Client: The target is the flagellar assembly factor FliW from Deefgea: MQVYPSRFGQIEVDPDTIIQFPLGIPGFEDCKNYKLLHEEKPDPKVLWLQSLDDAAVLFTLVETERLGLNYALTLSDEECQQIDLTTANDAKLFLILSRPEGQAISANTNAPLVINLQSRKGLQKLDVKADIVFRNT

The starting nanobody, numbered sequentially along its chain: QVQLQESGGGLVQAGGSLRLSCAASGYSISYLDMGWYRQAPGKEREFVAAIFILGSTMYADSVKGRFTISRDNAKNTVYLQMNSLKPEDTAVYYCAAWPANGGPRDYWGQGTQVTVSS

Here is the predicted structure of the unmutated complex.
Amino acid sequence: MQVYPSRFGQIEVDPDTIIQFPLGIPGFEDCKNYKLLHEEKPDPKVLWLQSLDDAAVLFTLVETERLGLNYALTLSDEECQQIDLTTANDAKLFLILSRPEGQAISANTNAPLVINLQSRKGLQKLDVKADIVFRNT
Amino acid sequence: QVQLQESGGGLVQAGGSLRLSCAASGYSISYLDMGWYRQAPGKEREFVAAIFILGSTMYADSVKGRFTISRDNAKNTVYLQMNSLKPEDTAVYYCAAWPANGGPRDYWGQGTQVTVSS
Repeated sequence: MQVYPSRFGQIEVDPDTIIQFPLGIPGFEDCKNYKLLHEEKPDPKVLWLQSLDDAAVLFTLVETERLGLNYALTLSDEECQQIDLTTANDAKLFLILSRPEGQAISANTNAPLVINLQSRKGLQKLDVKADIVFRNT
Repeated sequence: QVQLQESGGGLVQAGGSLRLSCAASGYSISYLDMGWYRQAPGKEREFVAAIFILGSTMYADSVKGRFTISRDNAKNTVYLQMNSLKPEDTAVYYCAAWPANGGPRDYWGQGTQVTVSS
């Protein structure tokens, strides 16, 4: 267990649970190590992705499955290798939630986070369509 | 420019209650995640509670079950209801706000003193 500063104070983190974004998230490229946090209640619907490299960097996430969205997702061979993705079933998609000034809460449906929960590596895929198709050929 | 002003601090006996308010001006809190932090003399600032734009909340383990964070968007105000206060809760309490999704700018109030006597 290691201790990291976070938006929620110092948190104890098992190194085996750290999620790596090898190239970072666009706009936050210096933040490569994250902890996924959730509400302490049954069936939490919202998750937080807390940077372990900068305590001020925290993303609010929802799984795409909870929104009933289908994605046409194409990862290049380089993207699959970047997150050690060998089967589509290992990938889980999350959307970053926001509330821009004067607007309703929205999800960034065109730029999901793709996280391989087996390898604990992820990337943000830009310009994505709404139907999910894994392509590794 | 978001300006945050805390109020409601004071002296209270152990076992008592206080309600802190954080009034925001210059921007609507309905677009911000918000939280309470505290700092006792000679210690680092520590997290107390947060409330997110979707209404979910998080609490430090040391205050769970005793403290409740809430927001009133119509009054542009966030509250911290503090029950069953202990001498260990003595600190300056700061309200903070930040844009969702890790925006680079945090906004902080000037703090309000809470003193819990035995």

Consultant: All the structures and binding outcomes here are computer predictions, not measurements.

Client: What does S56G do?

Consultant: It is predicted to boost binding and becomes the template. In CDR2, Ser56 lies against the target's Glu39 and Trp48, which glycine only grazes. However, the binder's Thr57 gains a backbone hydrogen bond to Glu39, and its Leu54 reaches the target's Thr60 and Ser98. Glycine's flexibility may let the loop settle differently.

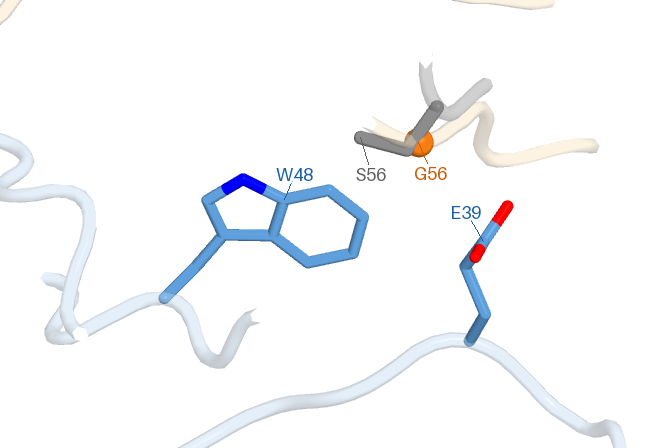
S56G beside the target's Glu39 and Trp48, with the old side chain gray, the new one orange and target residues blue. Here and below, any dashes link polar atoms that lie close in one sampled model; some don't hold up in repeat predictions, and the text doesn't count them.

Client: And Y31S+W98F+N101D?

Consultant: Predicted affinity decreases sharply, with no reliable binding arrangement. In the template, CDR1's Tyr31 rests on the target's Arg99, Glu101 and Gly102. From CDR3, Trp98 meets the target's Arg7, and Asn101 hydrogen-bonds to the backbone of its Thr60 and Leu97. With all three altered, no one change can be blamed.

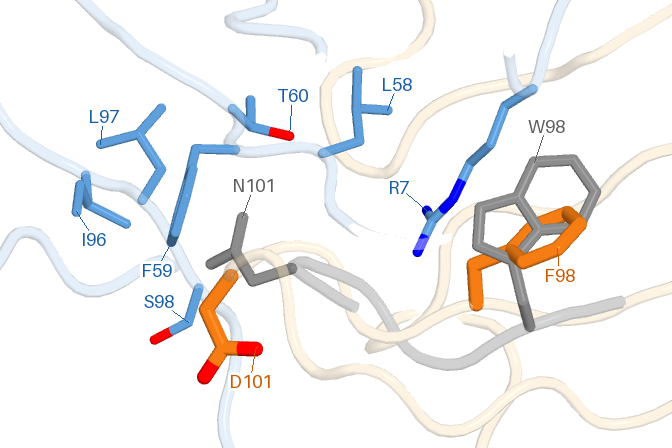
N101D and W98F, with the target's Arg7, Leu58 to Thr60 and Ile96 to Ser98.

Client: What about P99R?

Consultant: Predicted binding is stronger, so this is the new template. Neither proline nor arginine holds a steady target contact from this CDR3 position, though the binder's Ser30 regains a backbone hydrogen bond to the target's Arg99. The effect may be indirect, since removing proline frees the backbone.

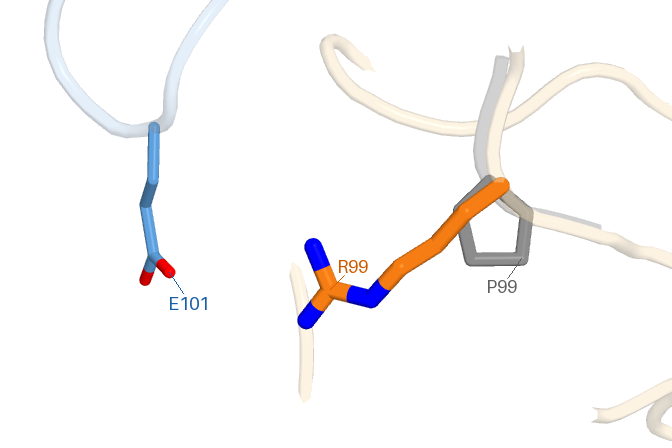
P99R, shown with the target's Glu101.

Client: How does Y31S fare alone?

Consultant: It is predicted to be deleterious. Tyr31 covers the target's loop at Arg99, Glu101 and Gly102, hydrogen-bonding to the Gly102 backbone. The much shorter serine only brushes that loop here, and the binder's Ser30 loses its bond to Arg99. That looser hold probably explains the drop.

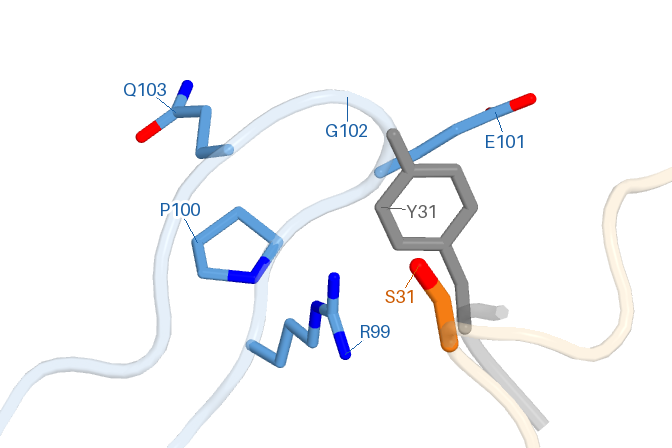
Y31S beside the target's loop from Arg99 to Gln103.

Client: What happens with G102V?

Consultant: Predicted affinity decreases. The binder's Gly102, in CDR3, lightly touches the target's Phe28 and Ala56 to Leu58, while valine keeps no steady contact. A branched side chain may stop the loop from approaching that strand.

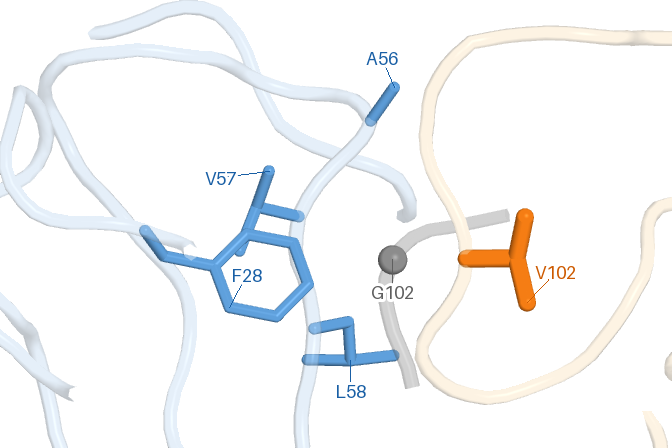
G102V near the target's Phe28, Ala56, Val57 and Leu58.

Client: And S30N?

Consultant: It is predicted to be neutral, so the template keeps serine. CDR1's Ser30 makes a backbone hydrogen bond to the target's Arg99, whereas asparagine hardly reaches that residue. The bond seems dispensable here.

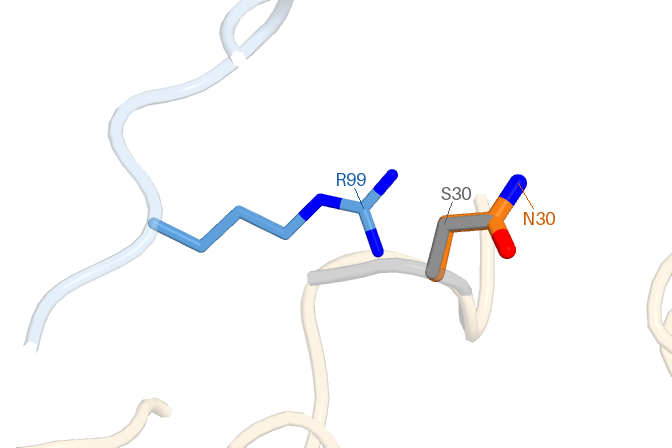
S30N beside the target's Arg99.

Client: What about G56S+N101D+G103D?

Consultant: This variant is expected to be a stronger binder and becomes the template. The restored Ser56 sits against the target's Glu39 and Trp48 and hydrogen-bonds to Glu39. In CDR3, Asp101 rests on the target's Ser98, giving up asparagine's bonds to Leu58, Thr60 and Leu97. Asp103, like the glycine before it, only skims the target near Arg7.

The binder's Ala100 now pairs backbone to backbone with the target's Thr60, and its Gly102 with Leu58, suggesting that CDR3 has shifted along the strand. In CDR2, Ile53 trades the target's Arg99 for Ile105, Leu54 trades Thr60 for Val46, and Phe52 leaves Leu58. The credit belongs to the three changes together.

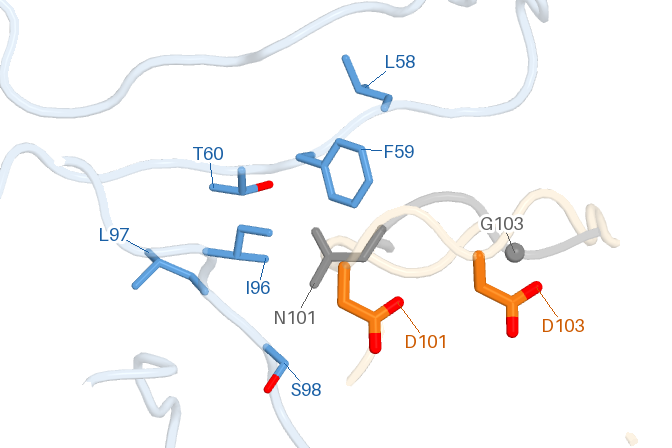
N101D and G103D, with the target's Leu58 to Thr60 and Ile96 to Ser98.

Client: How does Y31D+D33Y+L54R do?

Consultant: Predicted binding is far weaker, and no dependable complex emerges. The variant removes Tyr31's ring from the target's loop and adds bulk at CDR1's Asp33, which just reaches the target's Thr60. It also puts a charge where Leu54 nestles among the target's hydrophobic Val46, Leu97 and Ile105. That mismatch is a plausible cause, but it isn't isolated.

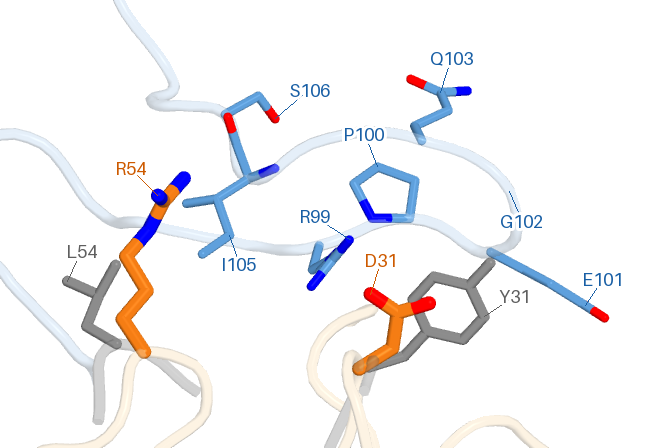
L54R and Y31D laid onto the template's pose, with the target's Arg99 to Gln103, Ile105 and Ser106.

Client: And D103V?

Consultant: It is predicted to diminish binding. The binder's Asp103 lies at the fringe of the target's Arg7, Phe28 and Ala56, and valine retains only a faint touch on Phe28. Perhaps a negative charge near Arg7 helps, or valine's branching strains the loop.

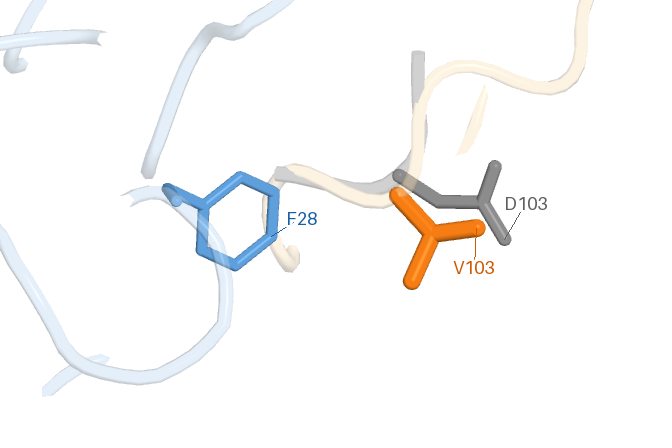
D103V near the target's Phe28.

Client: What does Y31S do on this template?

Consultant: Here it is predicted to be neutral, and Tyr31 stays. Serine gives up tyrosine's contacts with the target's Glu101 and Gly102, but now sits against Arg99 and hydrogen-bonds to its backbone. That substitute bond, absent on the earlier template, may offset the loss. The same change can fare differently in different surroundings.

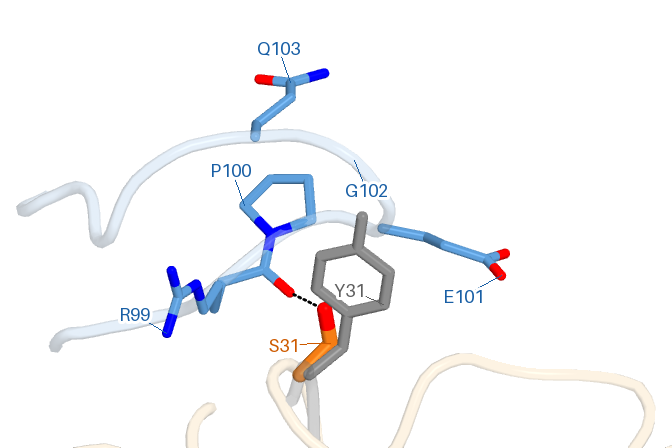
Y31S with the target's Arg99 to Gln103.

Client: What about Y27W+R99I+G102L?

Consultant: Predicted affinity decreases steeply, and the binder finds no convincing placement. In the template, CDR1's Tyr27 leans on the target's Glu101, the binder's Arg99 grazes Leu58, and its Gly102 bonds to the Leu58 backbone. Leucine could obstruct that close approach, which would fit the valine result, though either other change may contribute.

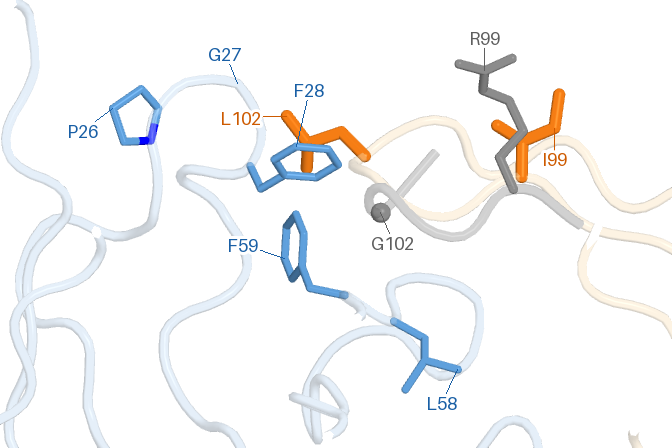
G102L and R99I laid onto the template's pose, with the target's Pro26 to Phe28, Leu58 and Phe59.

Client: And F52Y?

Consultant: It is expected to be a much weaker binder. Both rings at this CDR2 position press against the target's Phe8 and Trp48, and the binder's Phe47 even gains contact with Gly9, so the contacts don't explain the loss. Burying a hydroxyl among aromatic rings without a partner could be costly.

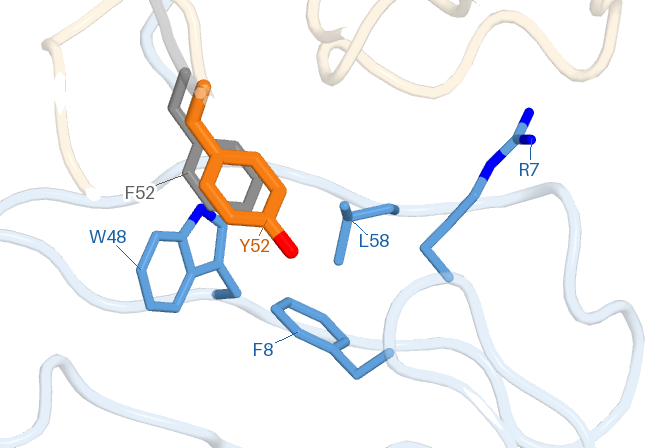
F52Y among the target's Arg7, Phe8, Trp48 and Leu58.

Client: How about Y31F?

Consultant: This is predicted to be strongly deleterious. Phenylalanine still covers the target's Arg99, Glu101 and Gly102, but lacks the hydroxyl to bond with the Gly102 backbone. Since serine is tolerated on this template when it bonds to Arg99, a polar link to this loop appears to matter more than the ring.

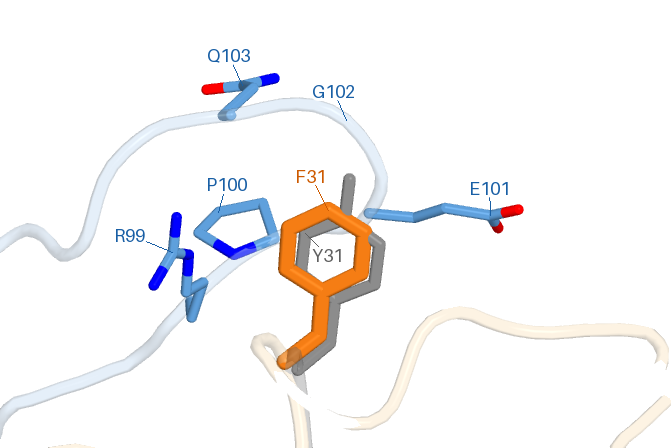
Y31F against the target's Arg99 to Gln103.

Client: What does P104Y do?

Consultant: Predicted binding is much weaker. CDR3's Pro104 rests on the target's Ala56, and tyrosine extends that contact to Phe28 and Val57. But the binder's Ala100 loses a backbone bond to Thr60, and its Leu54 loses Val46. The larger, less constrained residue probably displaces the loop, costing more than the added contact provides.

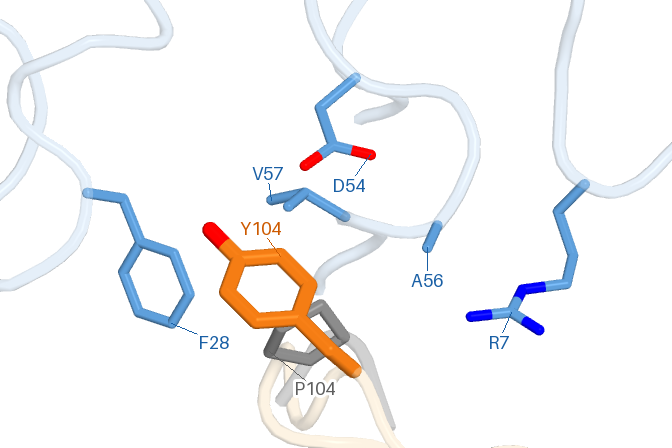
P104Y with the target's Arg7, Phe28, Asp54, Ala56 and Val57.

Client: And Y31Q+P104N+D106N?

Consultant: The combination is predicted to diminish binding greatly, leaving no trustworthy structure of the complex. It replaces Tyr31 at the target's loop and Pro104 at its Ala56, and removes the charge CDR3's Asp106 needs for a salt bridge with Arg7. Their separate effects can't be told apart.

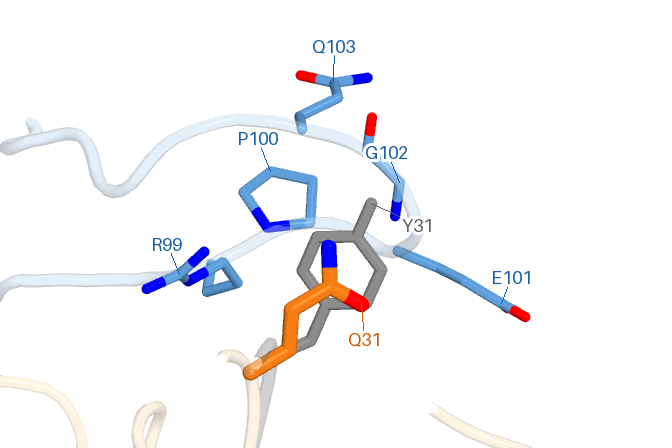
Y31Q beside the target's Arg99 to Gln103.

Client: What about L32F?

Consultant: It is predicted to be beneficial and joins the template. Neither side chain at this CDR1 position contacts the target steadily, so the interface offers no direct explanation. Phenylalanine might pack better within the nanobody and steady the loop carrying Tyr31.

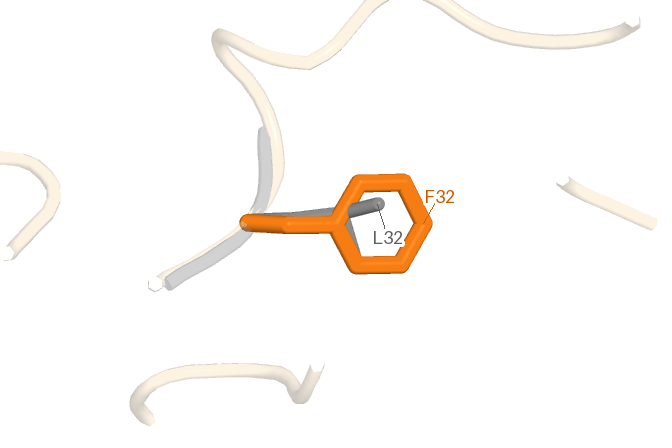
L32F, with no target residue close enough to be drawn.

Client: How does S30D+S56N+W98F fare?

Consultant: Predicted affinity decreases markedly. Asp30 keeps the backbone bond to the target's Arg99, while Asn56 still bonds to Glu39 but leaves Trp48. Phe98 stays against the target's Arg7, which loses its salt bridge with the binder's Asp106 and instead engages the binder's Asp33 and the backbone of its Arg99. That rearrangement or the lost Trp48 contact could be responsible.

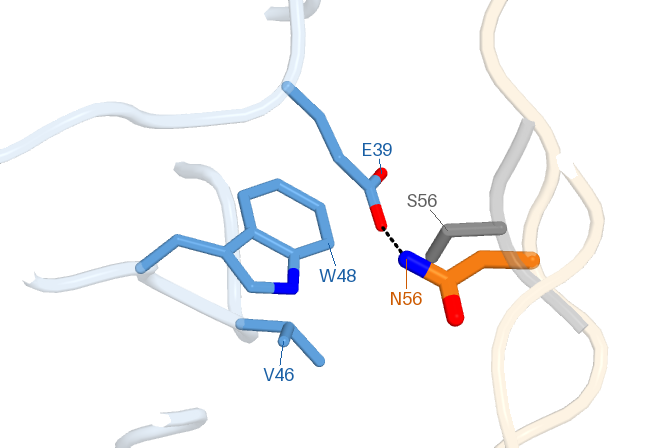
S56N with the target's Glu39, Val46 and Trp48.

Client: Which design is best overall?

Consultant: The template carrying L32F+P99R+N101D+G103D, with position 56 back to serine. It is expected to be a far stronger binder than the start, and its interface is predicted with confidence: QVQLQESGGGLVQAGGSLRLSCAASGYSISYFDMGWYRQAPGKEREFVAAIFILGSTMYADSVKGRFTISRDNAKNTVYLQMNSLKPEDTAVYYCAAWRADGDPRDYWGQGTQVTVSS

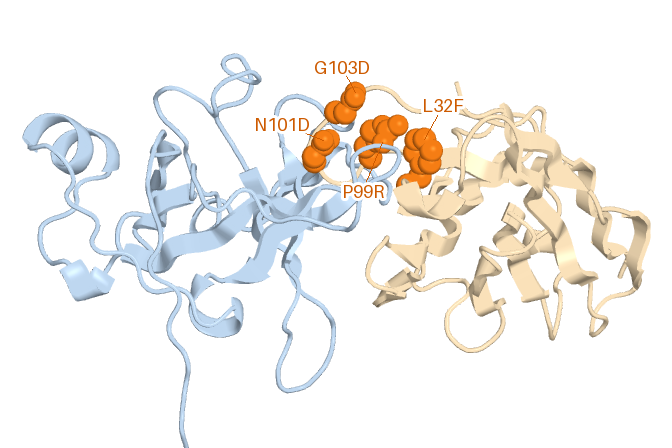
The final complex, with the target pale blue, the binder pale orange and side chains that differ from the start as orange spheres.

Client: So what does FliW want from a binder?

Consultant: The predictions favor nonpolar side chains on its hydrophobic patches. The binder's Phe47, Phe52 and Met58 gather around the target's Phe8, the latter two also meeting Trp48. Ile53 and Leu54 together cover the target's Val46, Leu97 and Ile105. Position 56 does well with a small residue, and position 31 with one that hydrogen-bonds to the target's loop from Arg99 to Gly102, most consistently tyrosine.

They also favor a CDR3 whose backbone pairs with the target's strand, through Ala100 to Thr60 and Gly102 to Leu58, with Asp101, Asp103 and Pro104 alongside and Phe32 in CDR1. Charges are complementary in the final model: the binder's Asp106 pairs with the target's Arg7, its Lys64 with Glu40, and its Arg99 with Glu101. The binder's Trp98 and Tyr37 also engage Arg7, though none of these charged contacts is tested alone.

The predictions argue against a hydroxyl on the binder's ring at 52, a ring without one at 31, valine at 102 or 103, and tyrosine at 104. Extra contact is a poor trade when it costs CDR3 its backbone pairing.